The target is a DUF982 domain-containing protein from the Rhizobium/Agrobacterium group.

Target sequence: MARTHWQQPVTIGRDVIAGPHEAIRFMDRHWPPIKGMCFARAHLSCLAALDGRETAEDARLRFEAAVSEAKLH

Starting nanobody (VHH) sequence: DVQLVESGGGLVQAGGSLRLSCAASGFTSSSYSSYWGRQAPGKGREWVSGIDPDSSDTAYASSVKGRFTISRDNAKNTLYLQMNNLKPEDTALYYCARDRQLGGRLPFYWGQGTQVTVSS

Modelled complex:
């Protein structure tokens, strides 16, 4: 599976999330217990990007929306 | 006009089952990812399940995995949620949502919701 990263990583507090794989790990381990709809969209998009079905940039934008929805820093 | 209309909610005893439907109209292109969410009184909105347009990926919140099944019928433009082994904590307004387009962060299309109440 090809490595995928974002040219513009997403920063959450001290964590720097550099791609869809790291985003999925962060979502699985560090997200608030109640997940919103932007979380669900971002999770599916990150999986799709790792599988080559969506672009990495589309997944990044959706991940940023999920971060905003969850009010993470 | 784009509309999402949920149905199939109601009152059910714990351990029971319900099947929710979400009828979509006004969409002119291939389906995008679709989702079920829920909101209990005094709580934030919670994602329940999601499905991609060709049904190749499905996902579930951990609280419902193994009990709920999302499916879709593209010929009828309808999304389903089969809910089994219902618990009082599943009580919520259940709503469907759908992407507006590929990519980006455009707002979802939303339904109005259907109430599910699970008595102990």
């Amino acid at each position: 599976m090809a490595r995928t990263h974002w040219q513009q990583p997403v920063t959450i507090g001290r964590d720097v999330i550099a791609g869809p794989h790291e985003a999925i790990r962060f979502m699985d381990r560090h997200w608030p217990p109640i997940k919103g709809m932007c979380f669900a969209r971002a999770h599916l998009s990150c999986l799709a990007a790792l599988d080559g079905r969506e672009t990495a940039e589309d997944a990044r934008l959706r991940f940023e929306a999920a971060v905003s929805e969850a009010k993470l820093h | 006009d784009v509309q999402l209309v949920e149905s199939g909610g109601g009152l059910v005893q714990a351990g029971g089952s319900l099947r929710l439907s979400c009828a979509a109209s006004g969409f002119t292109s291939s389906s995008y990812s679709s989702y079920w969410g829920r909101q209990a009184p005094g709580k934030g909105r919670e994602w329940v399940s999601g499905i991609d347009p060709d049904s190749s990926d499905t996902a579930y919140a951990s609280s419902v995995k193994g009990r709920f099944t999302i499916s879709r019928d593209n010929a009828k433009n309808t999304l389903y949620l089969q809910m089994n082994n219902l618990k009082p904590e599943d009580t919520a307004l259940y709503y469907c949502a759908r992407d507006r387009q590929l990519g980006g962060r455009l707002p979802f299309y939303w339904g109005q919701g259907t109430q599910v109440t699970v008595s102990s």

Every structure and every effect on binding described here is computed rather than measured.

D54G, in the binder's CDR2 (numbering is sequential along each chain), leaves predicted binding about the same. Neither the aspartate nor the glycine holds a steady contact with the target, so the acid has no evident job in this pose. Elsewhere, binder Phe108 loses its contact with target Cys38 at no apparent cost. The starting design remains the best design so far.

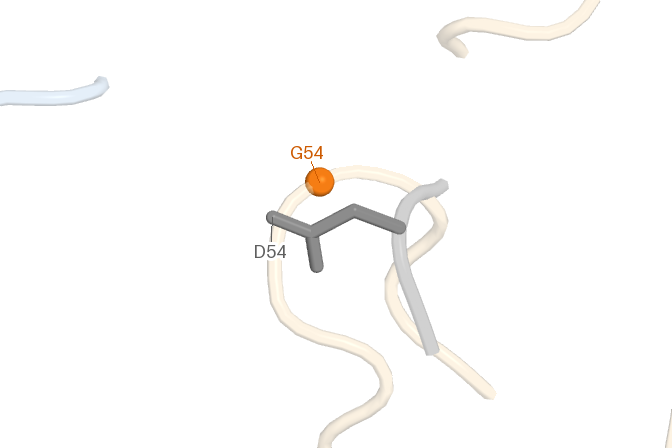
D54G, with no target residue near enough to draw; close-ups show the old side chain in gray, the new one in orange and target residues in blue. Here and below, any dashes link polar atoms that lie close in one sampled model; a bond that most other predictions lack is treated as absent in the text.

Y35Q, in CDR1, is predicted to bind more weakly. Binder Tyr35 lies against Met37, Ala40, Arg41 and Leu44 on a target helix, whereas the glutamine variant cannot be placed reliably. A smaller, polar amide probably cannot cover this largely nonpolar patch as the aromatic ring does. Tyr35 stays.

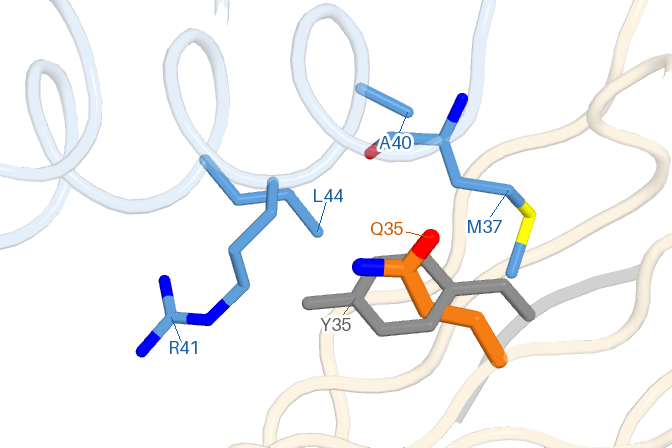
Y35Q with target Met37, Ala40, Arg41 and Leu44.

With D57Q, in CDR2, predicted binding is essentially unchanged. Binder Asp57 forms a salt bridge with target Arg53, while the neutral glutamine only grazes target Leu44, Leu47, Asp51 and Arg53. Binder Phe108 again leaves target Cys38. This salt bridge appears dispensable, but removing it gains nothing and the mutation is not kept.

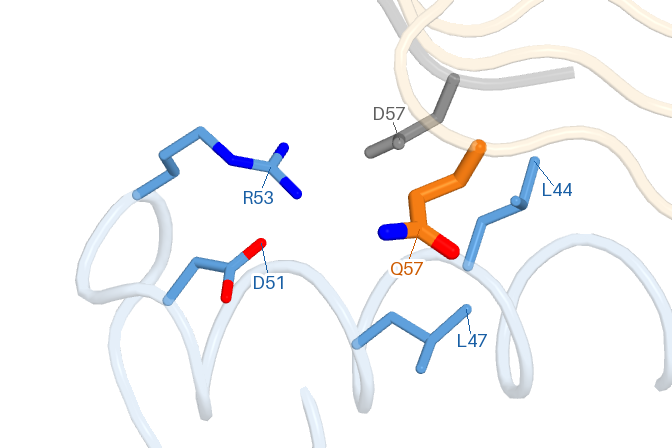
D57Q with target Leu44, Leu47, Asp51 and Arg53.

Q101E, in CDR3, performs on a par with the starting design in silico. Binder Gln101 makes a backbone hydrogen bond to target Arg62, and the glutamate has no lasting contact. The backbone bond from binder Gly103 to the same arginine also disappears, which suggests that neither bond contributes much. The variant is set aside.

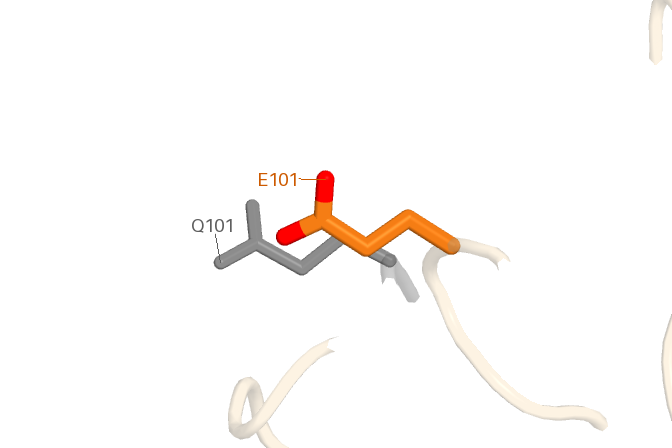
Q101E, with no target residue near enough to draw.

L106P, also in CDR3, is predicted to diminish binding. The backbone of binder Leu106 hydrogen bonds to target Arg41, and with proline no dependable complex emerges. Proline restricts backbone angles and lacks an amide hydrogen, so it may disturb the loop shape that this bond needs. Leucine is retained.

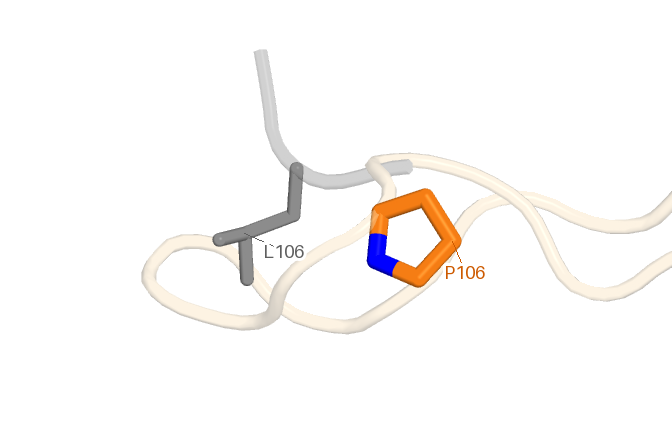
L106P overlaid on the earlier design's pose, with no target residue in drawing range.

D99E makes a poorer predicted binder. Asp99, in the binder's CDR3, rests against target Arg41 and forms salt bridges with both it and target Arg62. Glutamate keeps the charge and adds only a methylene, yet the variant's pose is uncertain. The likely lesson is that the carboxylate must sit at the right distance from the backbone. Asp99 stays.

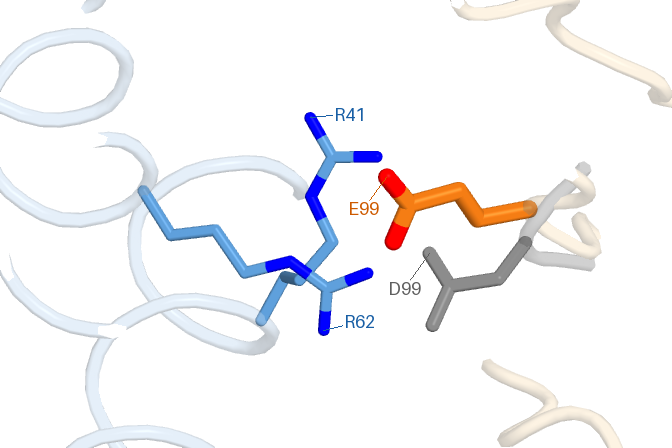
D99E overlaid on the earlier design's pose, with target Arg41 and Arg62.

R105F, in CDR3, is predicted to bind about as tightly as the starting design. Both the arginine and the phenylalanine lean on target Leu61. That contact seems to need only nonpolar surface, which either arginine's aliphatic stem or a ring can supply. The mutation is not carried forward.

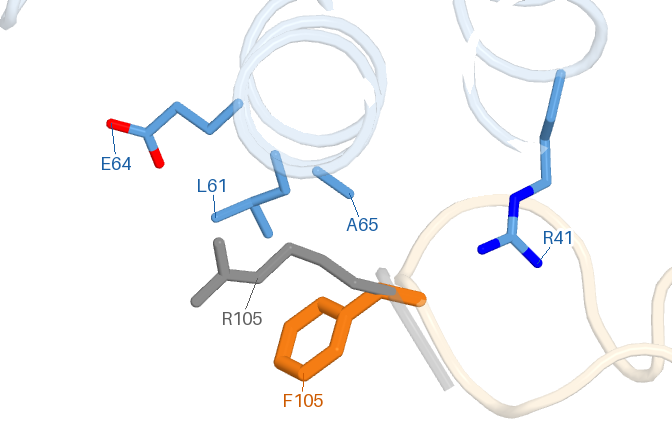
R105F with target Arg41, Leu61, Glu64 and Ala65.

Y35R underperforms by a wide margin in silico. It removes the CDR1 ring that covers target Met37, Ala40, Arg41 and Leu44, and the variant has no trustworthy pose. Both replacements for this tyrosine give up the aromatic surface, but arginine would also bring a positive charge near target Arg41, which may explain the larger loss. The variant is dropped.

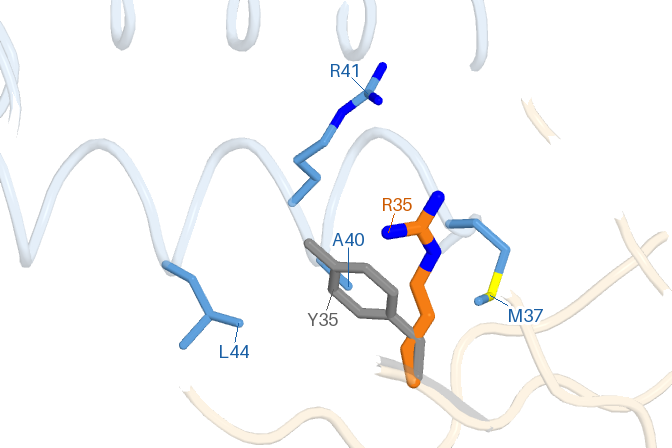
Y35R overlaid on the earlier design's pose, with target Met37, Ala40, Arg41 and Leu44.

S55G, in CDR2, has no appreciable effect on predicted binding. Neither serine nor glycine engages the target consistently. Binder Asp57 picks up a contact with target Leu47 while binder Phe108 gives up target Cys38, small shifts that bring no net benefit. The starting design is still the best design so far.

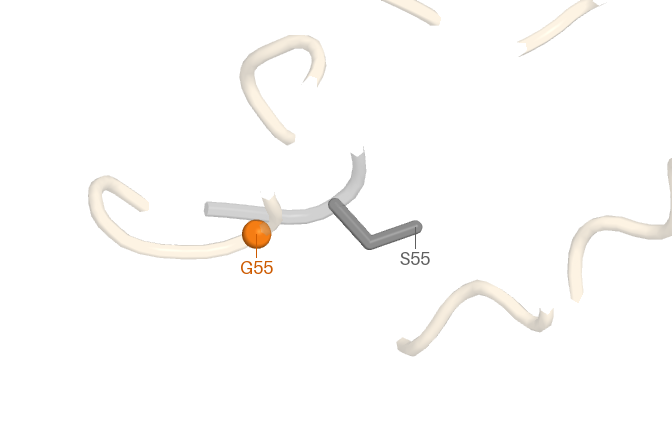
S55G, with no target residue close enough to show.

F108L is predicted to bind more weakly. Phe108, in the binder's CDR3, sits against target Met37, Cys38 and Arg41, and the leucine variant cannot be positioned with confidence. Since leucine is also hydrophobic, the size and flat face of the ring probably matter here. Phenylalanine is kept.

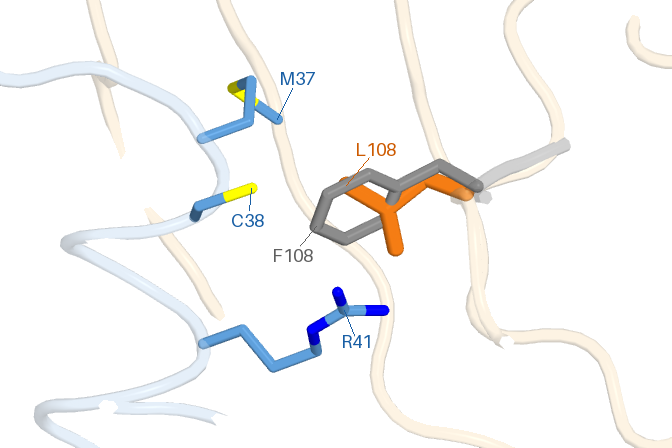
F108L overlaid on the earlier design's pose, with target Met37, Cys38 and Arg41.

S55T is predicted to boost binding. The serine has no steady contact and the threonine only brushes target Arg53, but the surrounding contacts rearrange. Binder Asp54 now lies against that arginine and takes over the salt bridge from binder Asp57. In CDR3, Arg100 gains a backbone hydrogen bond to target Arg62 as binder Gly103 loses one. The branched threonine may favor a CDR2 shape that serine and glycine do not, in which case its benefit is indirect. This variant becomes the best design so far.

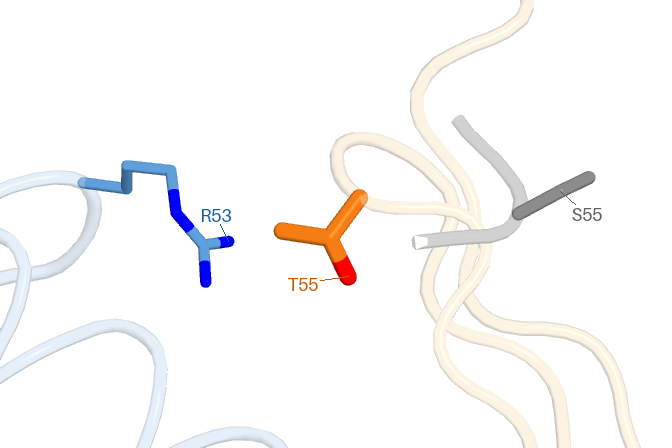
S55T with target Arg53.

Adding Q101R to the S55T design gives a better predicted binder. In that design, binder Gln101 only skims target Glu54 and Arg62. The arginine lies along target Glu54 and forms a salt bridge with it, which apparently outweighs the like charge of target Arg53 nearby. A partner that is acidic would also explain why glutamate at this position gained nothing, though that was in the starting design. The best design so far is now S55T/Q101R.

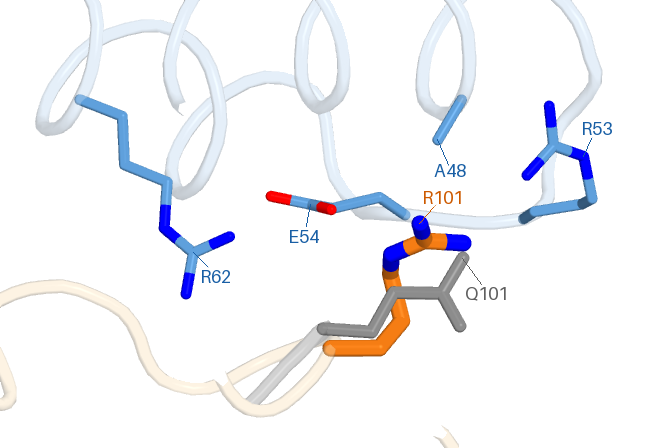
Q101R with target Ala48, Arg53, Glu54 and Arg62.

G104D, in CDR3, underperforms S55T/Q101R in silico. Binder Gly104 makes backbone hydrogen bonds to target Asp58 and Arg62, while the aspartate holds no stable contact. Binder Arg101 and Leu102 also stop packing against target Glu54. The loop may need glycine's small size or backbone freedom to come this close, and an acid could be repelled by target Asp58. Glycine stays.

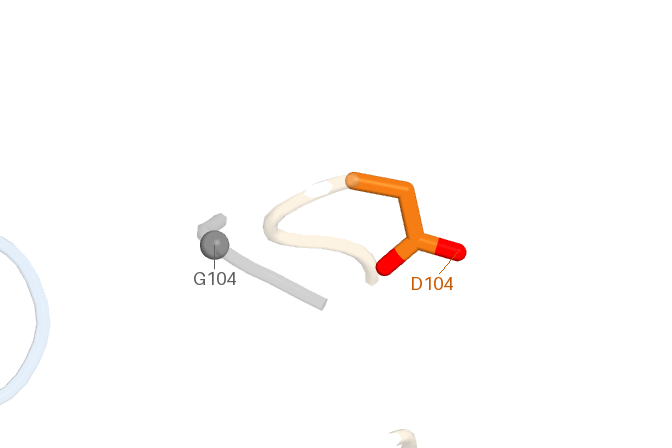
G104D, with no target residue in drawing range.

D54G, this time made in S55T/Q101R, is predicted to diminish binding. Glycine gives up the packing and salt bridge between binder Asp54 and target Arg53, and binder Arg101 loses its packing against target Glu54. The same mutation was neutral in the starting design, where the aspartate had no steady partner, so tolerance at a position is worth rechecking once a neighbor changes. Binder Asp54 is retained.

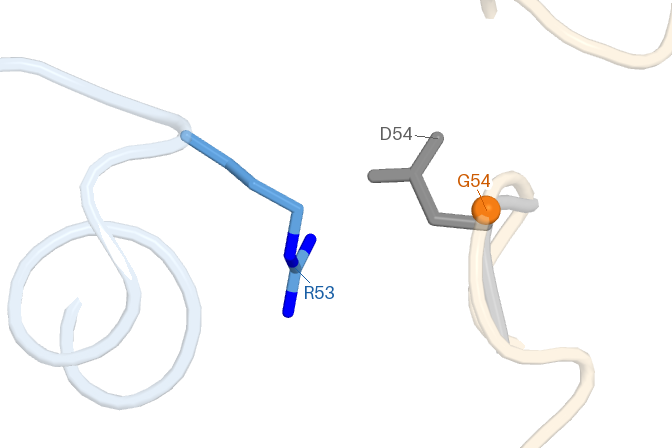
D54G with target Arg53.

I51N, in CDR2, comes out level with the best design so far in silico. Neither isoleucine nor asparagine has a persistent contact with the target, consistent with a position that adds little to the interface directly. The mutation is not adopted.

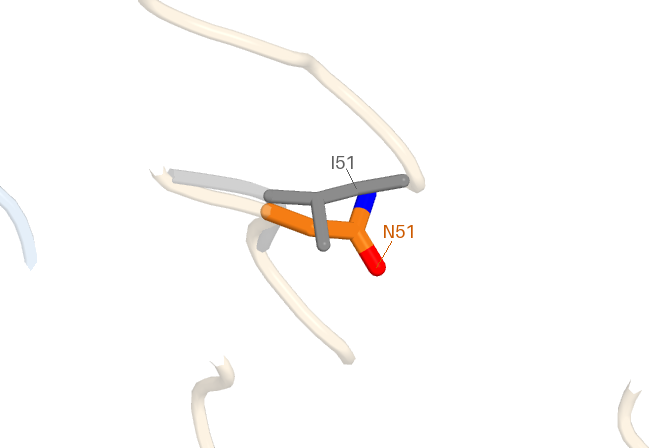
I51N, with no target residue near enough to draw.

P107R, in CDR3, is predicted to bind far more weakly. Binder Pro107 has no steady target contact, and the arginine only just reaches target Arg41. The losses appear elsewhere: binder Asp54 gives up both its packing and its salt bridge with target Arg53, and binder Arg101 no longer packs against target Glu54. Proline may hold the loop in a shape that seats the wider interface, and a positive charge near target Arg41 could add repulsion. Proline stays.

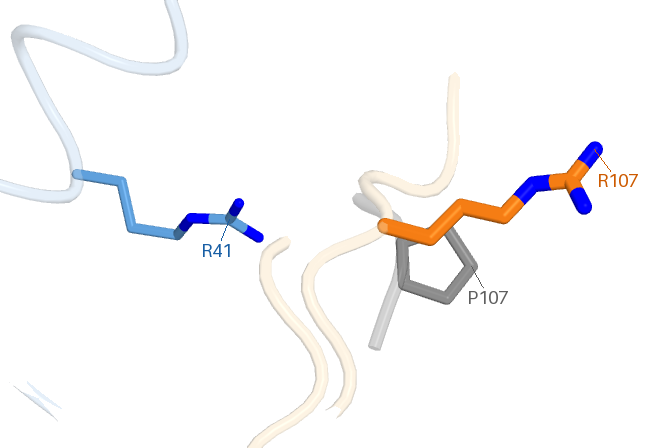
P107R with target Arg41.

A97L yields a much poorer predicted binder. Ala97, at the base of the binder's CDR3, lightly touches target Met37, and no reliable pose is found with leucine. Binder Tyr35, Trp47, Tyr95, Phe108 and Trp110 already surround that methionine, so a larger side chain probably crowds the pocket. The variant is discarded.

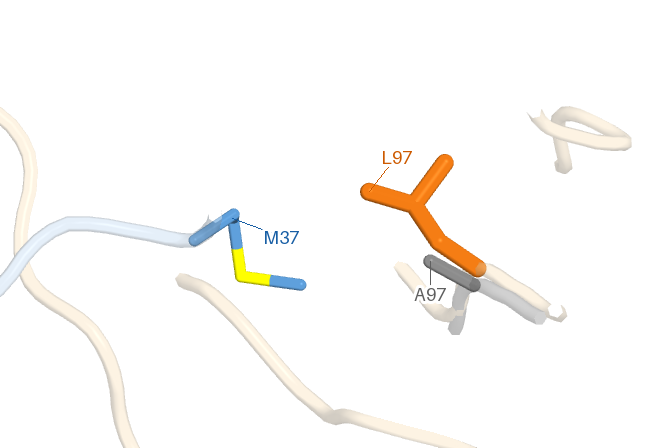
A97L overlaid on the earlier design's pose, with target Met37.

S30I, in CDR1, outperforms the best design so far in silico. Neither serine nor isoleucine makes a steady contact with the target, so the contacts do not explain the gain. The mutation is carried forward.

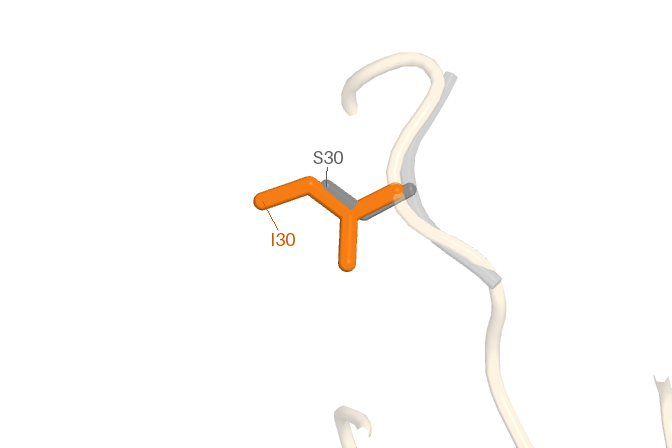
S30I, with no target residue close enough to show.

The best design overall is S30I/S55T/Q101R. It is a far better predicted binder than the starting design, although its modelled interface carries only moderate confidence.

Final sequence: DVQLVESGGGLVQAGGSLRLSCAASGFTSISYSSYWGRQAPGKGREWVSGIDPDTSDTAYASSVKGRFTISRDNAKNTLYLQMNNLKPEDTALYYCARDRRLGGRLPFYWGQGTQVTVSS

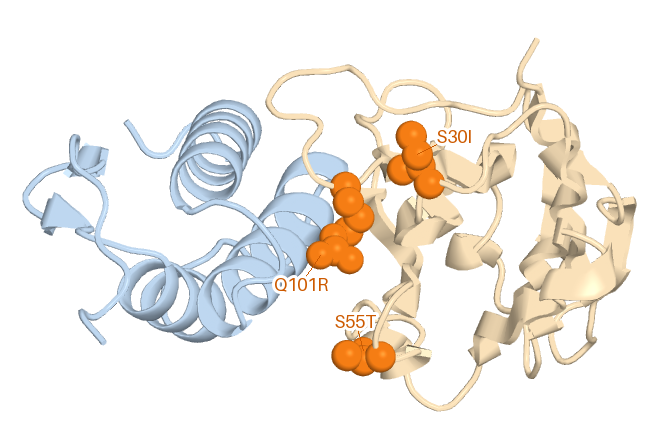
The whole final complex, with the target in pale blue, the binder in pale orange and the side chains that differ from the start as orange spheres.

The predictions favor a binder that wraps aromatic side chains around target Met37 and the adjoining helix face. Binder Tyr35 and Phe108 appear to need their rings, and position 97 does best kept small. Framework Trp47, Tyr95 and Trp110 complete this patch, with Trp47 also bonding backbone to backbone with target Lys35 and binder Glu46 resting on target Ile34, although these framework positions were not varied.

Around that patch, the predictions favor well-placed complementary charges: a short acid at binder position 99 for target Arg41 and Arg62, binder Asp54 for target Arg53, apparently helped by binder Thr55, and binder Arg101 for target Glu54. They also favor a CDR3 backbone that can reach target Arg41, Asp58 and Arg62, with binder Gly104, Leu106 and Pro107 left in place. Binder position 105 accepts arginine or phenylalanine against target Leu61, and isoleucine is preferred to serine at binder position 30 for reasons that remain unclear.

The binder changes that the predictions disfavor are a polar or charged replacement for Tyr35, a smaller side chain at 108, bulk at 97, a longer acid at 99, an acid at 104, proline at 106, arginine at 107, and removal of Asp54 once it pairs with target Arg53.